# Designing a nanobody against YciH

The target is the bacterial stress response translation initiation inhibitor YciH.

Target sequence: MTKDTRLVYSTDPALNRKCEKCKELVSECTCEPEVDPKSYRFVAVLRIEKQGRGGKTVTVVDRLPKNELFLKNLCTTLKKKCGAGGTYSTAGKDGVIEIQGDKRETVRAVLEKEGISSKG

Starting nanobody: QVQLQESGGGLVQAGGSLRLSCAASGRSFSDYLMAWFRQTPGKEREFVAAIRSSLFPPLYADSVKGRLTISRGNAKNTVSLQMNVLKPDDTAVYYCAADVLRDGVFYPYWGQGTQVTVSS

Folding the sequences together gives this model.
């Protein structure tokens, strides 16, 4: 008797293929591109939020495309350049990135280097 | 100000391949949004694919996903469209378009178009 649950590979090779971009299984890939070319024309909005009763400062980068791969890539770049933790979300109507601390100056510089317009 | 020139169109058998190229001149920007559109007689132009800097994943219309690949050339102001497993439905005039992301007009620059004809 075995307790192990294993993924049973399909006999259809297409279901076992990996995404060339993210290396995840095609069925689990988050690289689905936006079909609307207007989504790459946007203006990011920067703001500061205080979170919790301790007033922890967070830099919020709002009004971003809801493209998972784009948000992951930008968030990774921002965390690296800011030397801070951060996360992204697609839960609302727009993509959003949060970076710990007041990192607006560094965020603006990164966005400018990448050709991303911003305000705030 | 920006001038676009397509090349690489032609007649090809179904299942075959073509590579389209587009060169932008007259102005140098490091981060154009560049795209391919196509048009058959009697229909509106349809989006095919778009590319920007490496931070942005390429965008593809659902009808071409997996068969066509957009990429930047060695020069920042060039773009290519590798077209594989071509179908008669891919027959169209293919237009290169560019958006410098600083104008209020969506894709203000267009090339003259190149004919792609896929025979059955």
């Amino acid at each position: 008797m075995t307790k192990d649950t294993r993924l049973v590979y399909s006999t259809d090779p297409a279901l076992n293929r990996k995404c060339e971009k993210c290396k995840e299984l095609v069925s689990e890939c988050t690289c689905e591109p936006e079909v609307d070319p207007k989504s790459y024309r946007f203006v990011a909005v920067l703001r500061i939020e205080k979170q919790g009763r301790g007033g922890k400062t967070v830099t919020v980068v709002d009004r971003l495309p809801k493209n998972e791969l784009f948000l992951k890539n930008l968030c990774t770049t921002l965390k690296k350049k800011c030397g801070a933790g951060g996360t992204y979300s697609t839960a609302g109507k727009d993509g959003v990135i949060e970076i710990q601390g007041d990192k607006r100056e560094t965020v603006r510089a990164v966005l400018e280097k990448e050709g991303i317009s911003s305000k705030g | 100000q920006v001038q676009l020139q397509e090349s690489g169109g032609g007649l090809v058998q179904a299942g075959g391949s073509l590579r389209l190229s587009c060169a932008a001149s007259g102005r140098s920007f490091s981060d154009y949004l560049m795209a391919w559109f196509r048009q058959t007689p009697g229909k509106e132009r349809e989006f095919v694919a778009a590319i920007r800097s490496s931070l942005f994943p390429p965008l593809y219309a659902d009808s071409v996903k997996g068969r066509l690949t957009i990429s930047r050339g060695n020069a920042k102001n060039t773009v290519s469209l590798q077209m594989n497993v071509l179908k008669p439905d891919d027959t169209a005039v293919y237009y290169c378009a560019a958006d410098v992301l600083r104008d209020g007009v969506f894709y203000p620059y267009w090339g003259q178009g190149t004919q792609v004809t896929v025979s059955s």

All structures and binding effects here are computed, not measured.

## Across the binding loops

Round 1. Binder Phe106 rests against target Pro37, Lys38 and Arg41. Binder Leu101 also meets that arginine, Val105 grazes it, and Pro58 has no lasting contact. Would P58D, L101V, V105Y and F106V together help or hurt the predicted interaction?

Result: Hurt. No reliable binding position emerges, perhaps because the smaller valines cover target Arg41 less well. The starting design remains the parent, the base for each round until a variant beats it.

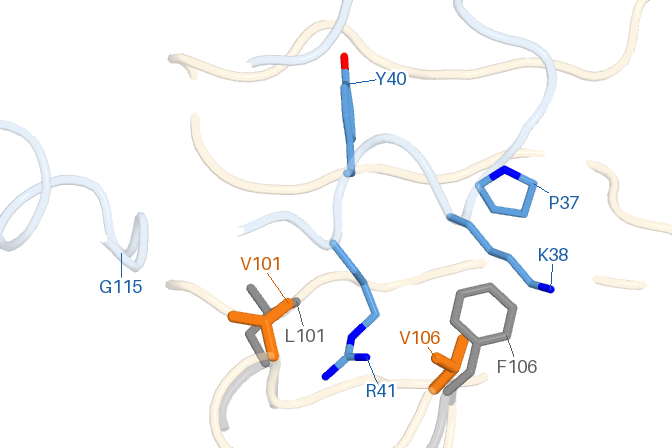
F106V and L101V on the parent's pose near target Pro37, Lys38 and Arg41, with old side chains gray, new ones orange and target residues blue. These views use one predicted model apiece and draw its polar contacts as dashes; the description keeps to bonds found in a majority of the models.

Round 2. Binder Leu33 touches target Tyr40, and binder Arg52 hydrogen-bonds to the target backbone at Tyr40, Glu114 and Gly115. Binder Asp99 and Asp103 hold target Arg41. If we introduce L33V, R52L, D99E and D103Y, does predicted binding go down?

Result: Yes, it drops. The pose is uncertain. Leucine cannot replace arginine's side-chain hydrogen bonds, though any of these changes could contribute.

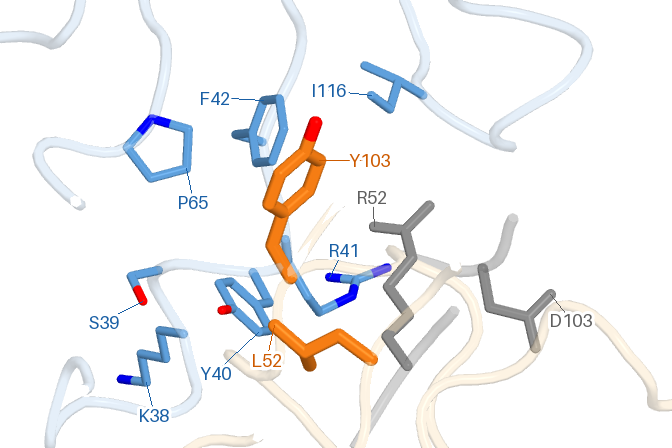
D103Y and R52L on the parent's pose near target Tyr40 and Arg41.

Round 3. Binder Leu55, Phe56 and Pro57 surround target Phe70, while binder Leu101 meets target Arg41. What affinity change is expected from L55I, F56W, P57Y and L101D?

Result: A decrease. The variant has no dependable placement. Larger rings and the loss of proline may disturb CDR2's fit.

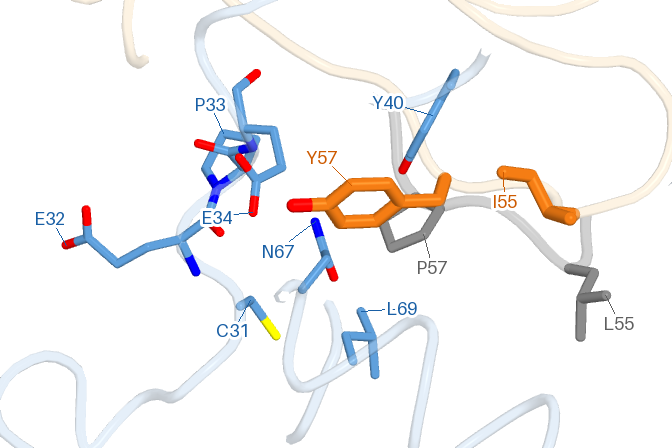
P57Y and L55I on the parent's pose near target Tyr40, Asn67 and Leu69.

Round 4. Binder Leu55 and Phe56 share target Phe70, and binder Asp103 makes a backbone hydrogen bond to target Arg41. Is the L55F, F56L, D103L variant a predicted upgrade or downgrade?

Result: A downgrade. Its contacts are unresolved. The CDR2 pair stays hydrophobic, so shape may matter, but D103L clouds the comparison.

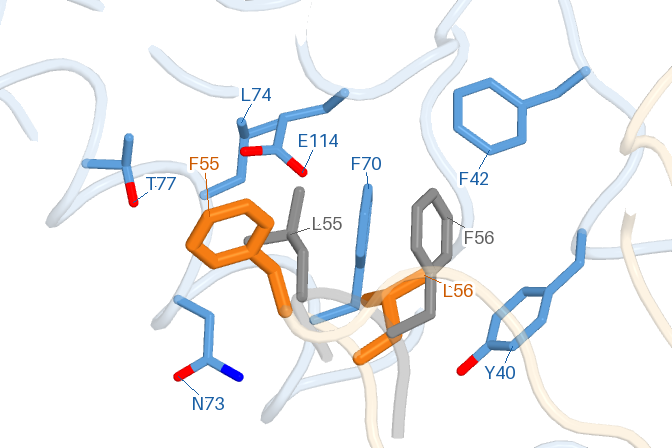
L55F and F56L on the parent's pose near target Phe42, Phe70 and Leu74.

## Around target Tyr40 and Arg41

Round 5. Binder Leu33 lies against target Tyr40. Would L33R help or hurt the modelled interaction?

Result: Hurt. No convincing pose appears. The spot beside this ring probably suits leucine better than a long, charged side chain.

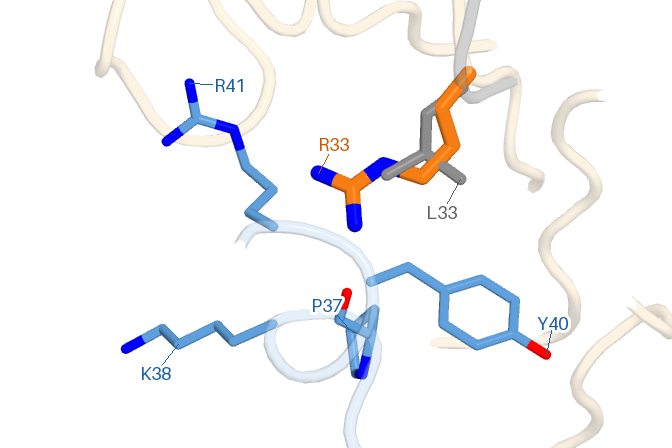
L33R on the parent's pose near target Tyr40 and Arg41.

Round 6. Binder Val105, in CDR3, only brushes target Arg41. If we introduce V105P, does predicted binding fall?

Result: Yes, it falls. The placement becomes uncertain, which so marginal a contact does not explain.

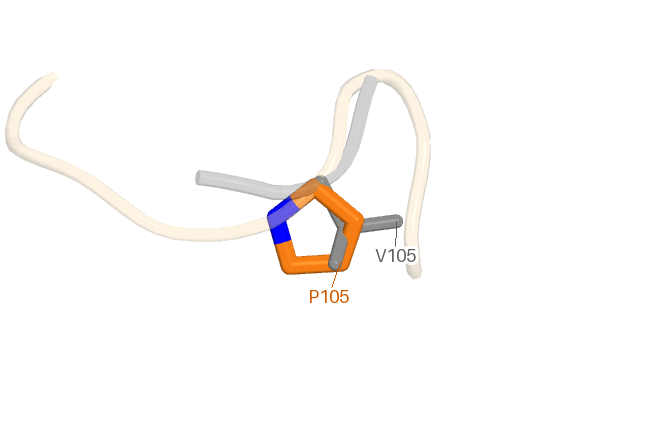
V105P on the parent's pose, with no target residue close enough to draw.

Round 7. Binder Asp99 forms a salt bridge with target Arg41. What is the expected affinity change for D99N?

Result: A decrease. The pose is unresolved. Asparagine is similar in size but neutral, which points to the lost charge.

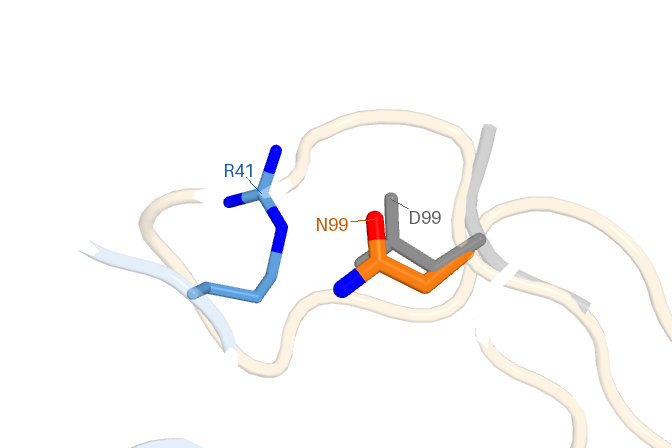
D99N on the parent's pose beside target Arg41.

Round 8. Binder Phe56 nestles among target Tyr40, Phe42, Phe70 and Ile116. Binder Leu59 and Asp99 meet target Tyr40 and Arg41, respectively. Are F56R, L59G and D99Q together a predicted upgrade or downgrade?

Result: A downgrade. No reliable complex emerges. Charge in a hydrophobic pocket, lost packing and a missing salt bridge are all plausible causes.

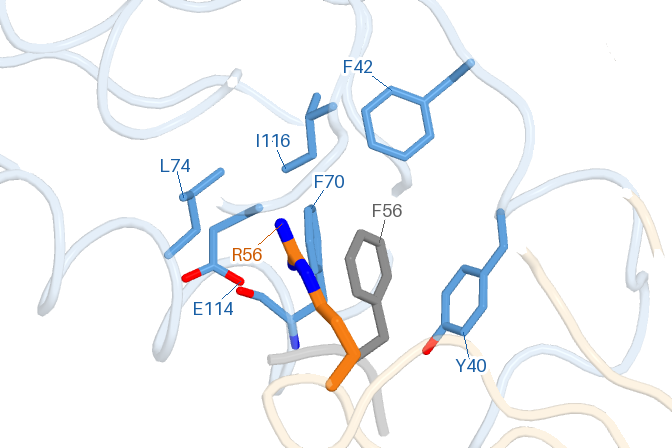
F56R on the parent's pose among target Tyr40, Phe42, Phe70 and Ile116.

Round 9. Binder Phe56 fills that pocket, Pro58 has no steady partner, and Asp99 pairs with target Arg41. Would F56E, P58D and D99E help or hurt predicted binding?

Result: Hurt. The binding position is unclear. Burying glutamate at 56 is probably costly, and a longer acid at 99 may misalign the salt bridge.

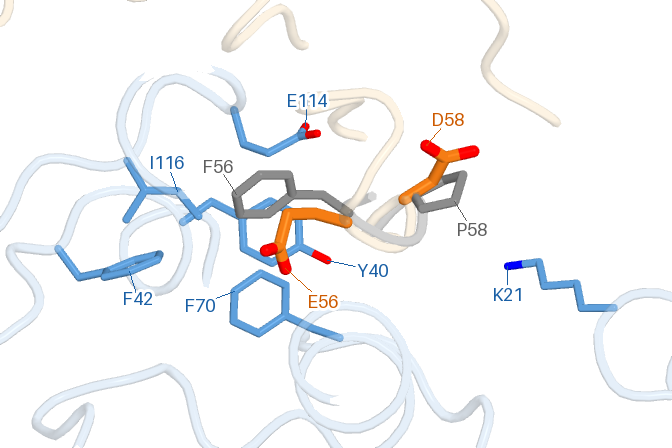
F56E and P58D on the parent's pose near target Tyr40, Phe42 and Phe70.

## The CDR1 and CDR3 edges

Round 10. Binder Asp31, in CDR1, grazes target Glu114 and Gly115. If we introduce D31L, does predicted binding go down?

Result: No, it goes up, and this variant becomes the parent. Leu31 settles against both residues, the pose shifts, and binder Ser53 gains a hydrogen bond to target Glu114. Removing a negative charge near glutamate may relieve repulsion while leucine adds packing.

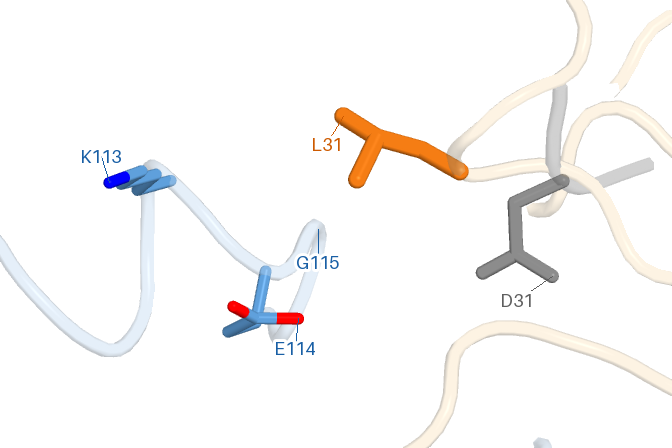
D31L beside target Lys113, Glu114 and Gly115.

Round 11. Binder Val105 now makes a backbone hydrogen bond to target Arg41. What affinity change is expected from V105P in this parent?

Result: A decrease. The pose is again unreliable. Proline's restricted backbone may suit this version of the loop poorly.

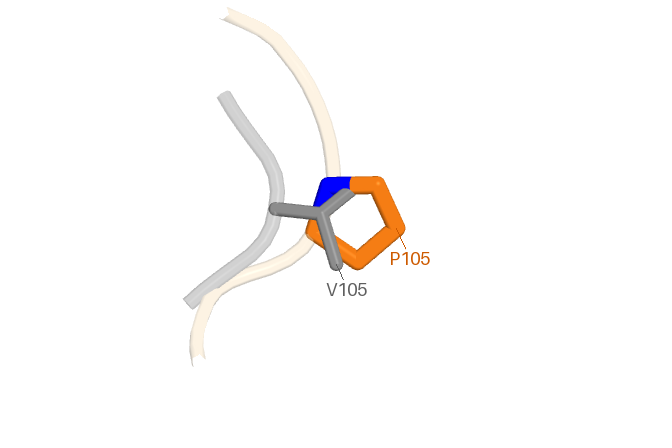
V105P on the parent's pose, with no target residue within drawing range.

Round 12. Binder Arg102 makes only glancing contact with target Arg41. For predicted binding, is R102K an upgrade or a downgrade?

Result: A downgrade. The charge is preserved, yet the placement becomes doubtful. The contacts offer no explanation.

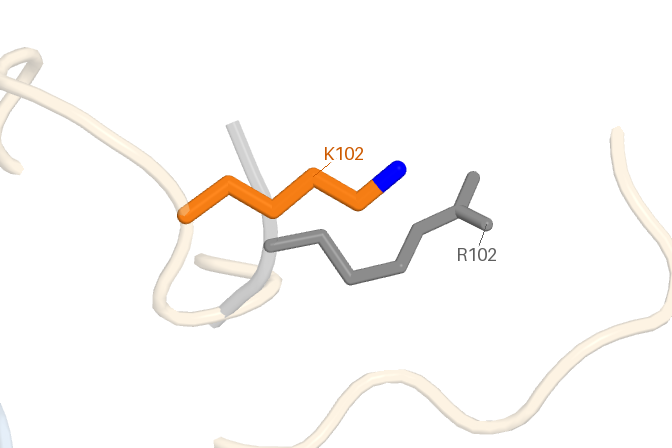
R102K, with no target residue near enough to show.

## CDR2 and the surrounding loops

Round 13. Binder Leu55 sits against target Asn73, Leu74 and Glu114. Would L55F help or hurt the computed interaction?

Result: Hurt, by a lot. No trustworthy pose remains. Both side chains are hydrophobic, so the ring is probably too bulky here.

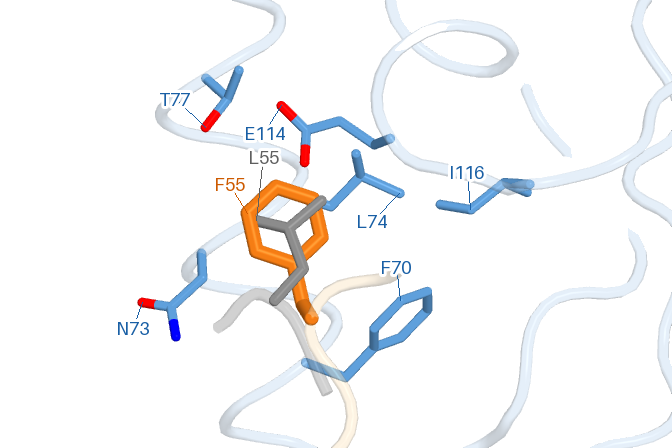
L55F near target Asn73, Leu74 and Glu114.

Round 14. Binder Ser53 bonds to target Glu114, and binder Phe56 fills the pocket. Binder Leu59 covers target Val35 and Tyr40, while binder Tyr107 meets target Pro37. If we introduce S53T, F56I, L59G and Y107R, does predicted binding drop?

Result: Yes, sharply. The new contacts are uncertain. Losing two rings and a leucine likely strips away nonpolar packing, though no change is isolated.

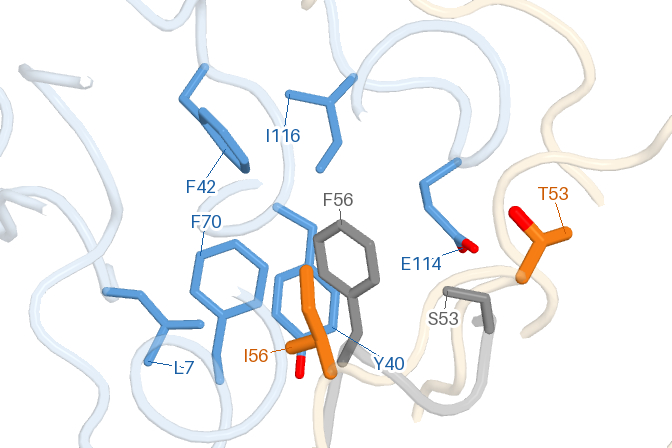
F56I and S53T on the parent's pose near target Phe42, Phe70 and Glu114.

Round 15. Binder Pro58 has no persistent target contact. What is the expected affinity change for P58V?

Result: A decrease. The pose shifts, Val58 brushes target Tyr40, and binder Arg52 gains packing against that ring. These added contacts do not explain the loss.

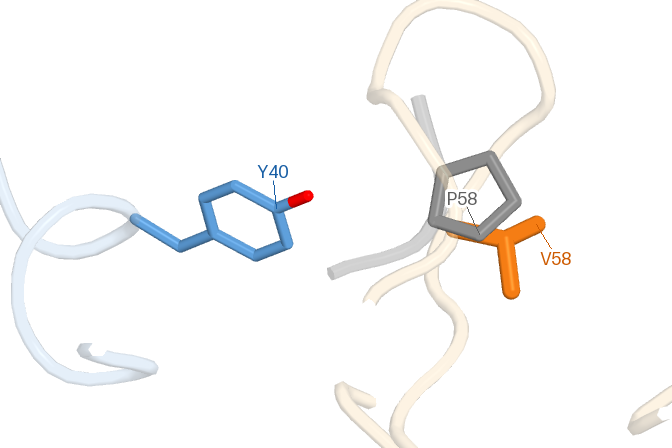
P58V beside target Tyr40.

Round 16. Binder Leu31, Ser53 and Leu55 all contact target Glu114, and binder Tyr107 rests on target Pro37. Is the L31D, S53R, L55Y, Y107V variant a predicted upgrade or downgrade?

Result: A large downgrade. It cannot be placed reliably. Restoring the acid at 31 and putting a ring at 55 probably both contribute, given rounds 10 and 13.

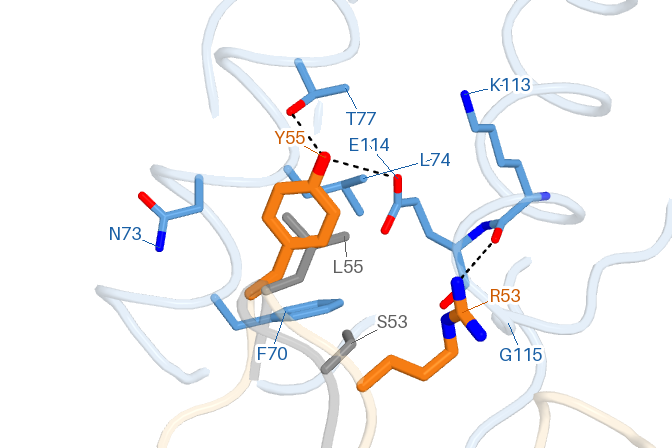
L55Y and S53R near target Asn73, Leu74 and Glu114.

Round 17. Binder Leu55 touches target Asn73, Leu74 and Glu114, and the backbone of binder Val105 bonds to target Arg41. Binder Ser28 and Pro108 lack steady contacts. Would S28G, L55V, V105P and P108E help or hurt predicted binding?

Result: Help, and all four join D31L in the parent. The pose shifts. Val55 keeps leucine's contacts, reaches target Phe70 and makes a backbone hydrogen bond to target Asn73. Binder Pro105 keeps the backbone bond to target Arg41, and binder Arg102 gains one. Gly28 and Glu108 find no regular partners.

The smaller valine may let CDR2 sit closer, but the credit cannot be assigned. V105P loses twice alone, so its companions either accommodate it or outweigh its cost.

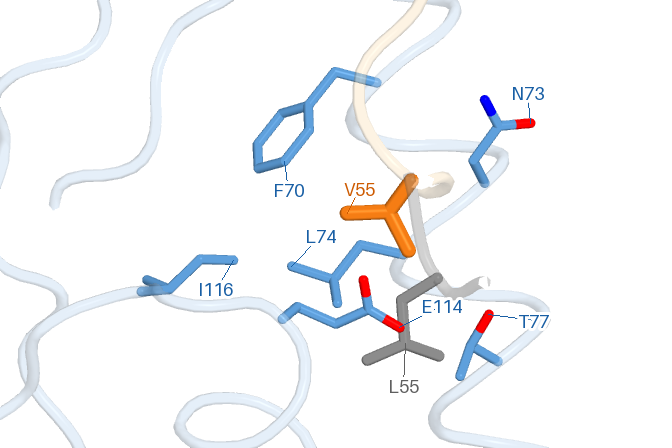
L55V near target Phe70, Asn73, Leu74 and Glu114.

Round 18. Binder Tyr107 lies against target Pro37, while binder Pro58 and Val100 have no lasting contacts. If we introduce P58T, V100R and Y107F, does predicted binding go down?

Result: No, it rises greatly, and all three are kept. Phe107 still meets target Pro37, suggesting that this contact needs no hydroxyl. Thr58 and Arg100 make no steady contact, and binder Leu59 gains packing against target Val35. These modest differences do not explain so large a gain.

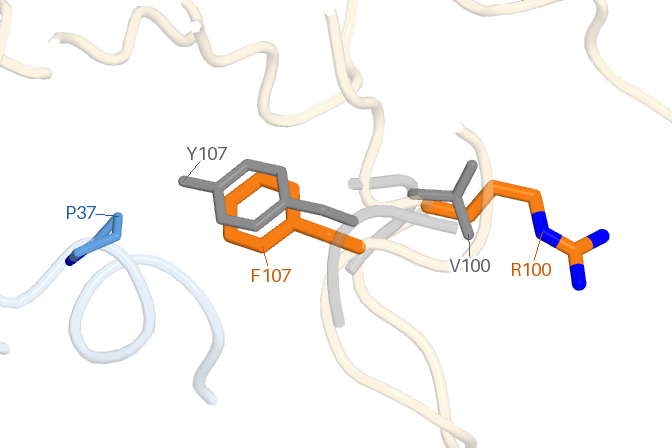
Y107F and V100R, with target Pro37.

## The whole interface

The best design comes from round 18 and carries S28G, D31L, L55V, P58T, V100R, V105P, Y107F and P108E. It is predicted to bind far better than the start, with a confidently modelled interface.

Final sequence: QVQLQESGGGLVQAGGSLRLSCAASGRGFSLYLMAWFRQTPGKEREFVAAIRSSVFPTLYADSVKGRLTISRGNAKNTVSLQMNVLKPDDTAVYYCAADRLRDGPFFEYWGQGTQVTVSS

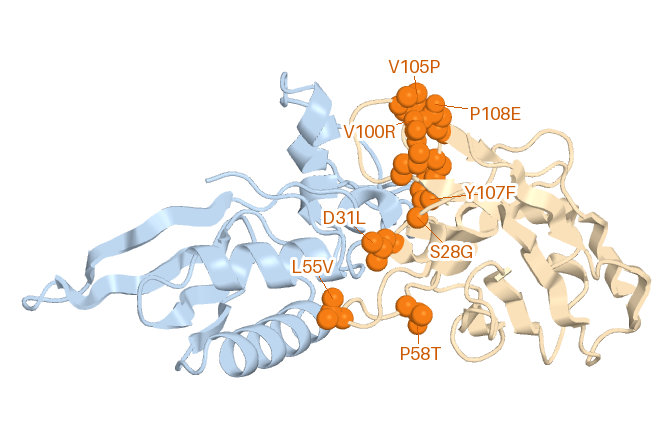
The final complex, with the target pale blue, the binder pale orange and side chains that differ from the start as orange spheres.

The predictions favor a closely fitted hydrophobic center. Binder Phe56 sits among target Tyr40, Phe42, Phe70 and Ile116, supported by binder Leu33, Pro57 and Leu59, while binder Arg52 hydrogen-bonds to the target backbone. Near target Glu114, they favor leucine over aspartate at binder position 31, a hydrogen-bonding serine at 53 and a compact aliphatic side chain at 55.

Around target Arg41, the favored binder offers Asp99's negative charge, CDR3 backbone hydrogen bonds, and packing from Leu101 and Phe106. Aromatic rings at binder positions 47 and 107 cover target Pro37.

The predictions argue against a ring at binder position 55, arginine at 33, a neutral amide at 99 and lysine at 102. Replacing Phe56 also looks unfavorable, although it is only tried in combination. Positions 58 and 105 are best judged together with the changes that accompany them.